# A nanobody against an actinomycete SRPBCC protein

The surface that this nanobody covered was rich in aromatic side chains, spread across the helices, strands and loops of an SRPBCC family protein from Actinomycetes. Every structure here was computed, and every effect came from comparing predicted interfaces rather than from measurement.

The target sequence: MRKKLITEVSGVVAAPVDRVWRALLDDRPRYEMKTELGEHTVAYQGGWWYRGEWAVVADPEGTRVIHRVYDVAERLSWAVTLVNKFFHGFDEQTRRSFAEGLARIGERLGCAARLT

The starting nanobody: QVQLVESGGGLVQAGGSLRLSCAASGFTLSDHNTAWYRQAPGKEREWVAAISLNSDATRYADSVKGRFTISRDNAKNTVYLQMNSLKPEDTAVYYCNVIRLGSGLFAENYWGQGTQVTVSA

Modelled complex:
């Protein structure tokens, strides 16, 4: 199955990678999604179009958290322009949710968190 | 207390029409993409139609294009599926689905309980 990048957001949490990674995993969804776990990466995939991927990497100010959202629905009948119009406004929703999630991790770890 | 509730299914003769409703509570449907799926006995759940947030765009599976229309009434927080020219192969349980963003770091995947549509020859 091919995937199309819809949006990407990132931020920095002022804590070591392993602490941020554990905090991210502890924040797992209340509703079950198909989960793919790698080395400092995790992906959750719903039953229709949604695939969310998260990664953490070292950053001079702590840990960079990268989140990418993909459309994984079958798209053979969809033109690229129509797919982009279908998800308009989605970037802002994703950025807002991500900011709230980073702030929660920062609060739990007692450190700064910011969007980049 | 996020909930999706489908209604409007029933038994109808081929060529007939039904309108399905998917009513949401606990969140605002117009902030999210909403899809209809269906599942016939012994088959995998298949996508039928979708409506984008703010109703800017709609999409349909080829098997229903021209016969089904998805729409949303924001005042009622409800998405509809108008089904015309129904065929026996449209017989299935119909589900609405929302991937909800904005409640936390991770998205949430919601399904309704489904409503049965039966089309007799």
């Amino acid at each position: 199955m091919r995937k199309k990048l819809i949006t990407e957001v990132s931020g920095v949490v002022a804590a070591p990678v392993d602490r941020v990674w554990r905090a991210l995993l502890d924040d797992r969804p209340r509703y079950e999604m198909k989960t793919e776990l790698g080395e400092h990466t995790v992906a959750y995939q719903g039953g229709w179009w949604y695939r969310g991927e998260w990664a953490v990497v070292a950053d001079p100010e702590g840990t960079r958290v990268i989140h990418r959202v993909y459309d994984v629905a079958e798209r053979l009948s969809w033109a690229v322009t129509l797919v982009n119009k279908f998800f308009h406004g989605f970037d802002e929703q994703t950025r807002r949710s991500f900011a709230e999630g980073l702030a929660r991790i920062g609060e739990r770890l007692g450190c700064a968190a910011r969007l980049t | 207390q996020v909930q999706l509730v489908e209604s409007g299914g029933g038994l109808v003769q081929a060529g007939g029409s039904l309108r399905l409703s998917c009513a949401a509570s606990g969140f605002t449907l117009s902030d999210h993409n909403t899809a209809w799926y269906r599942q016939a006995p012994g088959k995998e759940r298949e996508w039928v139609a979708a409506i984008s947030l703010n109703s800017d765009a709609t999409r349909y599976a080829d098997s229903v294009k021209g016969r089904f229309t998805i729409s949303r009434d924001n005042a009622k927080n409800t998405v509809y599926l108008q089904m015309n020219s129904l065929k026996p192969e449209d017989t299935a349980v119909y589900y609405c689905n929302v991937i909800r963003l904005g409640s936390g770091l991770f998205a949430e995947n919601y399904w309704g309980q489904g409503t049965q549509v039966t089309v007799s020859a």

Numbering ran sequentially along each chain, without an antibody scheme. Each step made two substitutions in the template, the best binder up to that point.

## Ala50Leu and Gly102Met

The predicted affinity conferred by Ala50Leu and Gly102Met trailed far behind that of the starting template. Binder Ala50, in CDR2, had rested against target Trp48 and Phe86, while the Gly102 backbone, in CDR3, hydrogen-bonded to target Ser97. The variant could not be placed reliably, so crowding was only a guess.

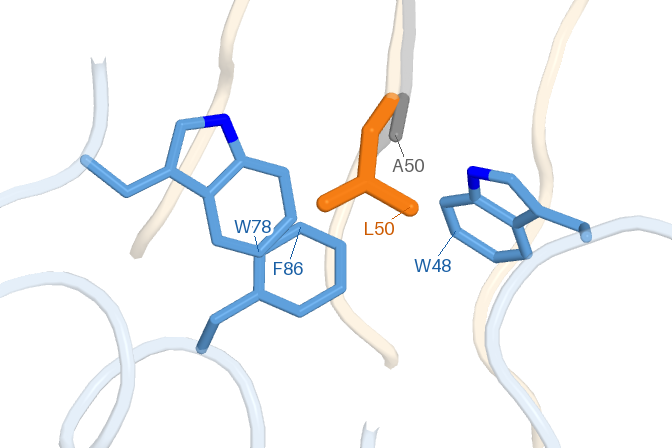
Ala50Leu is overlaid on the earlier pose near target Trp48 and Phe86, with the old side chain gray, the new orange and target residues blue. In every panel, a dashed line is a polar contact in that particular model; the text counts only contacts that most of the models share.

## Asp56Tyr and Leu101Met

Computationally, the binder carrying Asp56Tyr and Leu101Met bound comparably to the template, which stayed. Either side chain at CDR2 position 56 only grazed the target. In CDR3, Met101 kept leucine's contact with target Phe90 and reached Gln93 and Ser97, without evident benefit.

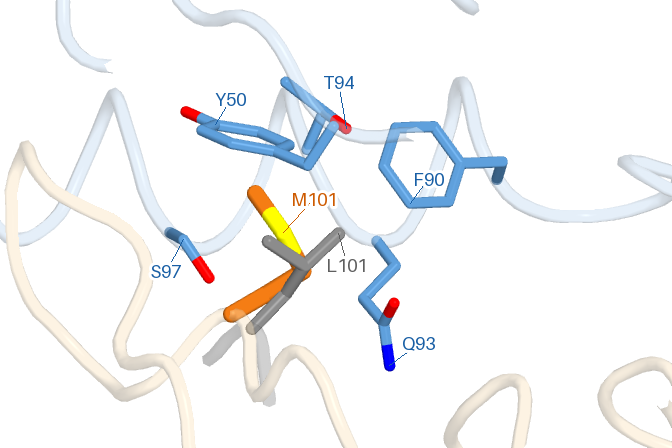
Leu101Met is shown with target Phe90, Gln93 and Ser97.

## Arg59Gln and Leu105Glu

The modelled outcome of Arg59Gln and Leu105Glu for target engagement was a loss. Binder Arg59 had lain against target Trp78, Leu82 and Phe86, and binder Leu105 against target Phe98 and Gly101. No dependable pose emerged, but a charged glutamate plausibly suited that greasy patch poorly.

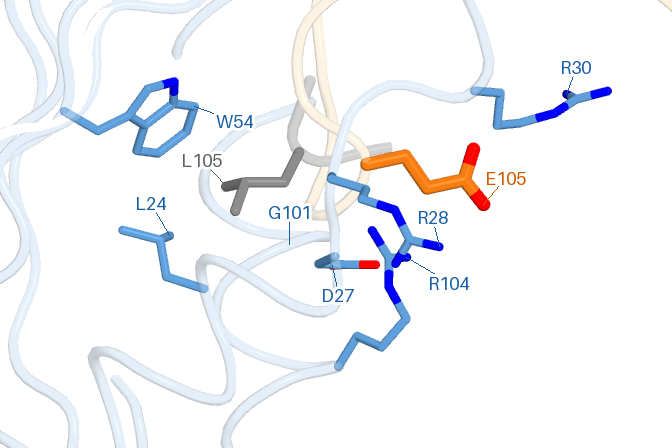
Leu105Glu is shown with target Leu24, Trp54 and Gly101.

## Ala50Pro and Asn97Gln

Ala50Pro and Asn97Gln were tried next; binding dropped, per the model. Binder Asn97, in CDR3, had only brushed target Trp48, where binder Ala50 packed. Proline may have distorted the binder's strand, though the variant's placement was uncertain.

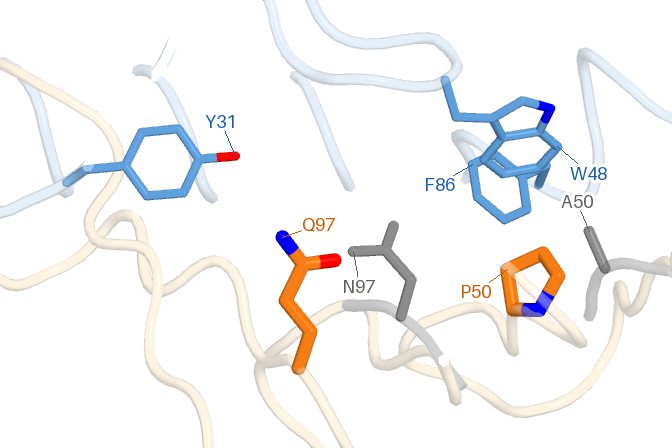
Ala50Pro and Asn97Gln appear with target Tyr31, Trp48 and Phe86.

## Asp31Asn and Asn109Tyr

The predicted affinity conferred by Asp31Asn and Asn109Tyr exceeded the template's. In CDR3, Asn109 had touched only target Met33; the broader tyrosine also covered Tyr31, Gly46 and Gly47, and hydrogen-bonded to the Gly47 backbone. CDR1 position 31 lost its backbone bond to target Gln93, so the tyrosine seemed the likelier contributor. Both substitutions entered the template.

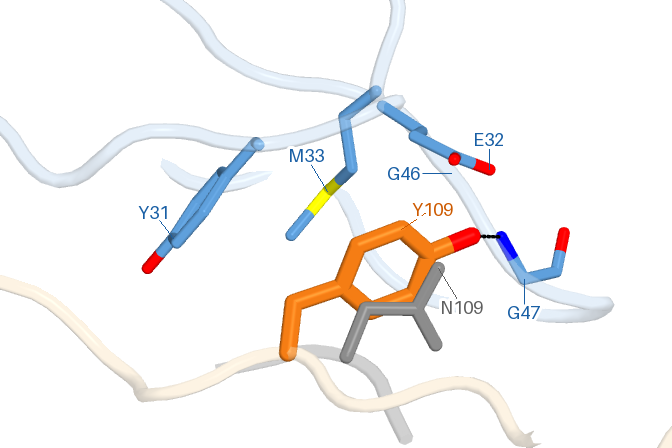
Asn109Tyr appears with target Tyr31, Met33, Gly46 and Gly47.

## Ile51Leu and Phe106Met

Computationally, the binder carrying Ile51Leu and Phe106Met bound far less favorably than the template. Binder Ile51 had scarcely met the target, whereas CDR3's Phe106 had nestled among target Leu24, Asp27, Arg28, Pro29, Tyr44 and Trp54. Flexible methionine perhaps could not replace that flat ring, although no trustworthy pose was available to show it.

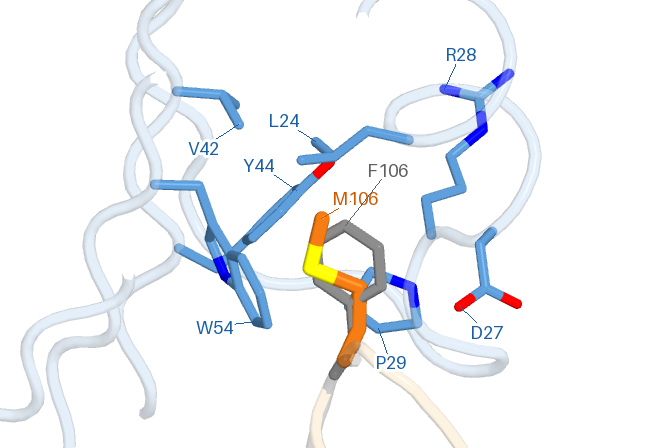
Phe106Met is drawn with target Leu24, Pro29, Tyr44 and Trp54.

## Ala50Leu and Ser52Lys

The computed outcome of Ala50Leu and Ser52Lys was a large loss of engagement. Both small CDR2 residues had sat against target Phe86, and the variant had no convincing placement. A further setback involving binder position 50 suggested little spare room there.

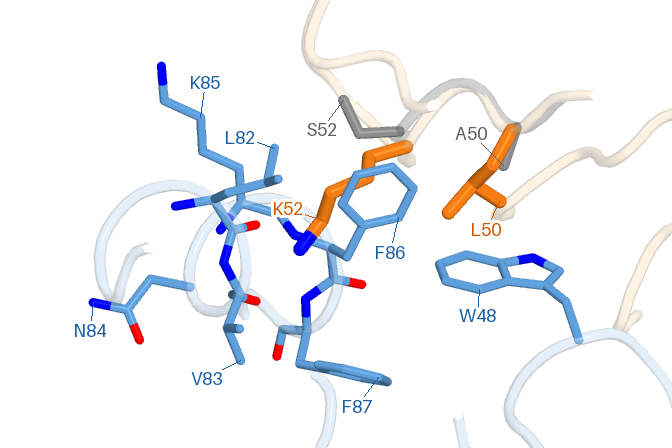
Ala50Leu and Ser52Lys are overlaid on the earlier pose near target Trp48, Lys85 and Phe86.

## Asn33Ile and Ile99Leu

Asn33Ile and Ile99Leu were tried; predicted binding rose. In CDR1, Ile33 gave up asparagine's hydrogen bond to the target Phe86 backbone but packed against Trp49, Phe86, Phe87 and Phe90. In CDR3, Leu99 kept target Trp49 and Tyr50 and added Phe90, which binder Leu53 now also reached. Hydrophobic cover apparently suited this aromatic cluster, and both substitutions were carried forward.

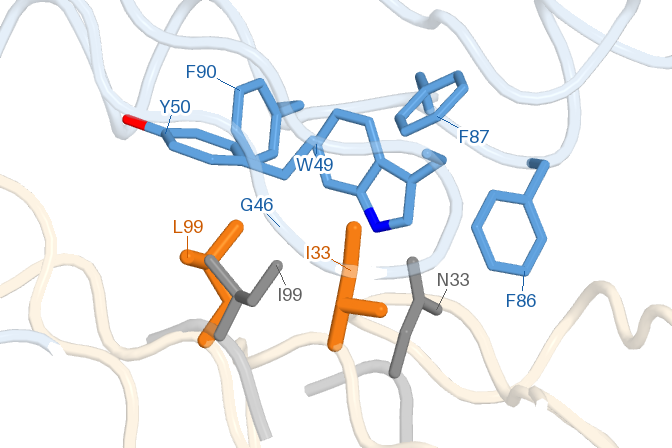
Asn33Ile and Ile99Leu are shown with target Trp49, Tyr50, Phe86, Phe87 and Phe90.

## Gly102Arg and Phe106Tyr

The expected affinity with Gly102Arg and Phe106Tyr roughly equalled the template's. Binder Arg102 preserved the backbone bond to target Ser97. Binder Tyr106 kept the ring's neighbours and added a hydrogen bond to the target Leu24 backbone. Both seemed tolerated, but neither was adopted.

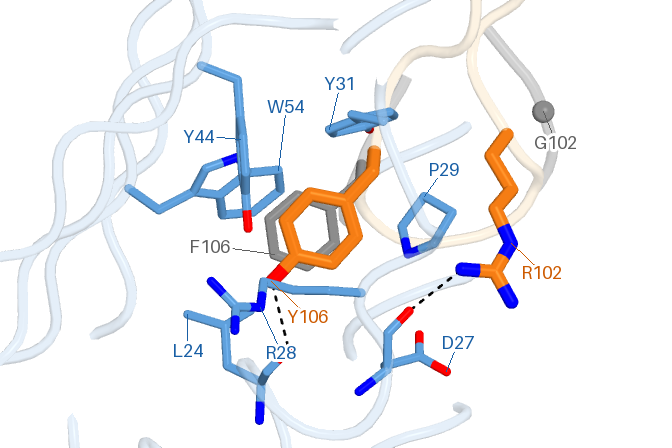
Phe106Tyr and Gly102Arg appear with target Leu24, Tyr44 and Trp54.

## Arg59Trp and Leu99His

Computationally, the binder carrying Arg59Trp and Leu99His bound much more weakly than the template. Binder Trp59 exchanged target Trp48 for Trp78 and Leu82, while the more polar His99 lost target Phe90. Binder Ala50 and Ser52 also slipped off target Phe86, suggesting a wider disturbance of the packing.

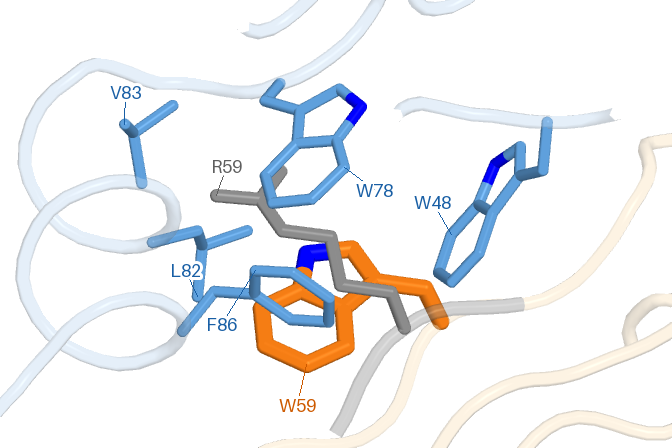
Arg59Trp is drawn with target Trp48, Trp78, Leu82 and Phe86.

## Ile33Leu and Tyr109Asn

The predicted outcome of Ile33Leu and Tyr109Asn was a loss of engagement. Binder Leu33 met the same aromatic residues as isoleucine, but Asn109 no longer reached target Gly46, and framework Tyr37 left target Trp48. Removing the ring at 109 seemed the likelier cause.

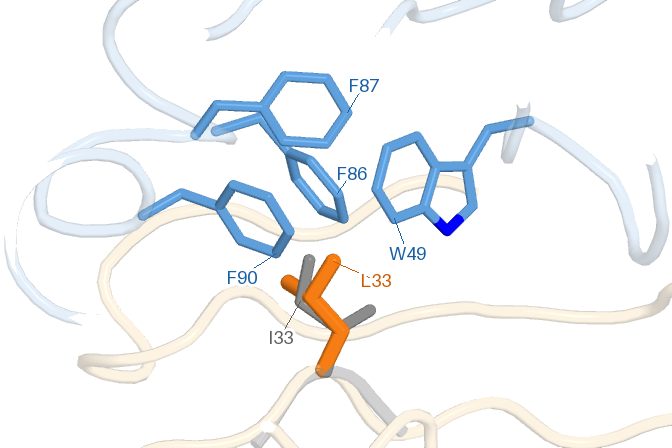
Ile33Leu appears with target Trp49, Phe86, Phe87 and Phe90.

## Leu105Phe and Tyr109Asn

Leu105Phe and Tyr109Asn were tried; modelled binding fell. Binder Phe105 reached target Leu102 and Ile105 but lost Leu24 and the backbone hydrogen bond to Trp54. Binder Asn109 lost target Tyr31 and Gly46, so either substitution could have been responsible.

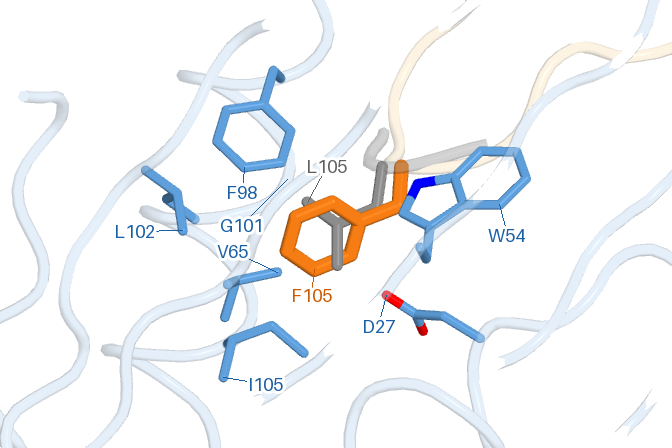
Leu105Phe is shown with target Trp54, Phe98, Leu102 and Ile105.

## Ser52Asn and Leu101Tyr

The predicted affinity conferred by Ser52Asn and Leu101Tyr far exceeded the template's. Binder Asn52 stayed against target Phe86 and added hydrogen bonds to the Lys85 and Phe86 backbone. Binder Leu101 had touched target Phe90 and Gln93; tyrosine extended to Val69, Thr94 and Ser97 and hydrogen-bonded to Tyr50 and His67.

A ring tipped with a hydroxyl apparently suited this partly greasy, partly polar site. Nearby, binder Ser103 and Gly104 gained backbone bonds to target Ser97. The credit could not be divided, and both substitutions joined the template.

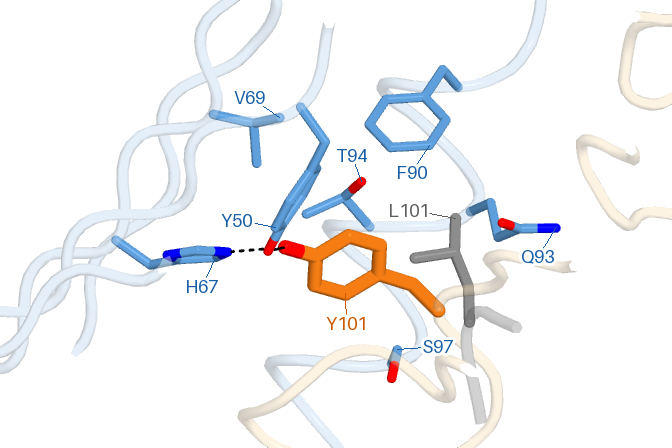
Leu101Tyr is drawn with target Tyr50, His67, Val69 and Phe90.

## Asp56Gln and Ser103Leu

Computationally, the binder carrying Asp56Gln and Ser103Leu compared very unfavorably with the template. Binder position 56 remained peripheral. In CDR3, Leu103 kept the backbone bond to target Arg104 but lost that to Ser97, and binder Tyr101 and Gly104 also shed backbone bonds. The bulkier leucine may have shifted the loop.

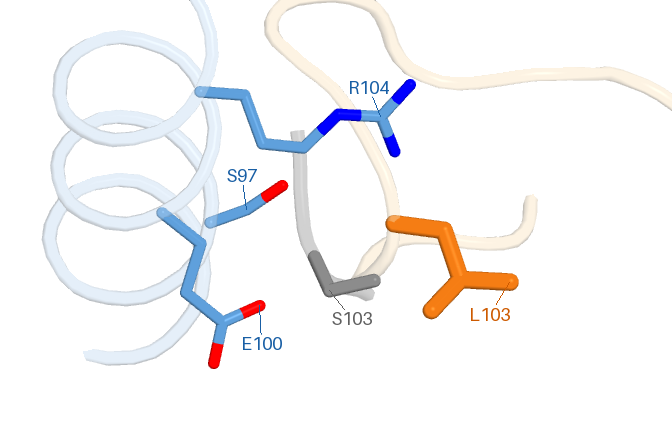
Ser103Leu appears with target Ser97, Glu100 and Arg104.

## Leu53Asp and Leu105Tyr

The modelled outcome of Leu53Asp and Leu105Tyr was a steep loss. CDR2's Leu53 had covered target Gly89, Phe90 and Gln93, a patch that aspartate hardly reached. Binder Tyr105 gained a hydrogen bond to the target Leu24 backbone but lost Phe98 and Leu102. Both substitutions probably put polar groups where hydrocarbon fitted better.

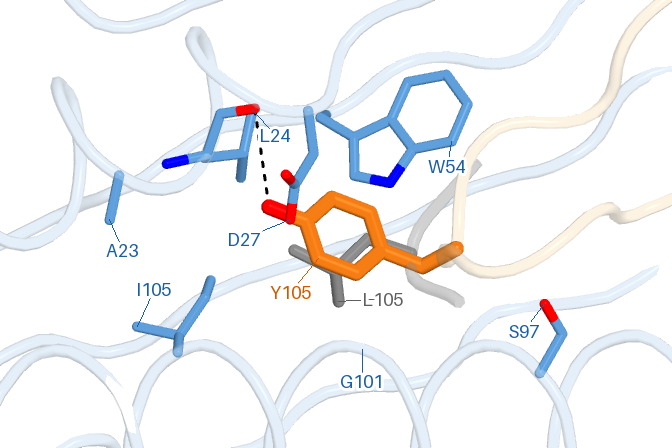
Leu105Tyr is shown with target Leu24, Asp27 and Trp54.

## Gly104Lys and Tyr109Leu

Gly104Lys and Tyr109Leu were tried; binding dropped sharply, per the model. Binder Lys104 lost glycine's backbone-to-backbone bond with target Ser97, and binder Leu109 traded target Tyr31 for Gly46. Binder Tyr101 also lost its bonds to target Tyr50 and His67, hinting that glycine had allowed a loop shape that seated this tyrosine.

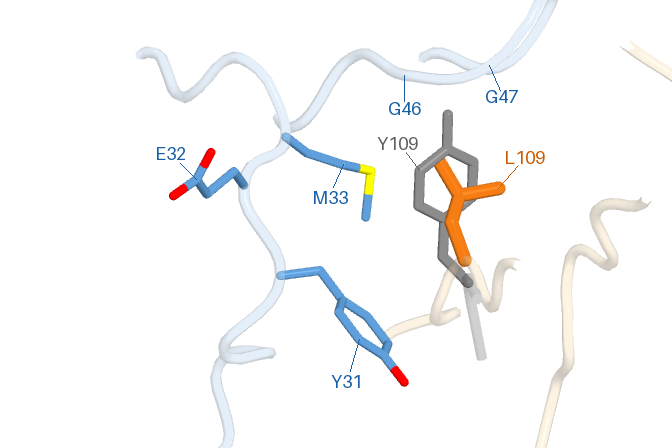
Tyr109Leu is drawn with target Tyr31, Met33 and Gly46.

## What this target wanted from a binder

The best design overall carried Asp31Asn, Asn33Ile, Ser52Asn, Ile99Leu, Leu101Tyr and Asn109Tyr. It was predicted to bind far better than the start, with a confidently modelled interface.

Its sequence: QVQLVESGGGLVQAGGSLRLSCAASGFTLSNHITAWYRQAPGKEREWVAAINLNSDATRYADSVKGRFTISRDNAKNTVYLQMNSLKPEDTAVYYCNVLRYGSGLFAEYYWGQGTQVTVSA

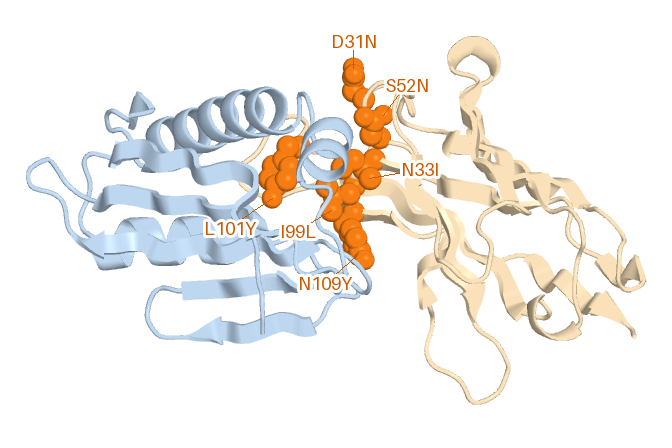
The final complex shows the target in pale blue, the binder in pale orange and the changed side chains as orange spheres.

Because substitutions came in pairs, lessons about single positions remained inferences. The predictions favored aliphatic side chains at binder positions 33, 53 and 99, around target Phe90, and an asparagine at 52 to bond with the target backbone. In CDR3, they favored tyrosine at 101, reaching target Tyr50 and His67, leucine at 105, an aromatic ring at 106, and tyrosine at 109, against target Tyr31 and Met33.

The predictions argued against enlarging binder Ala50, Ser103 or Gly104, putting acidic residues at 53 or 105, pairing Trp59 with His99, or removing the rings at 106 and 109. Above all, they favored hydrophobic cover for the target's aromatic surface, with small CDR3 residues holding the loop's backbone against target Ser97.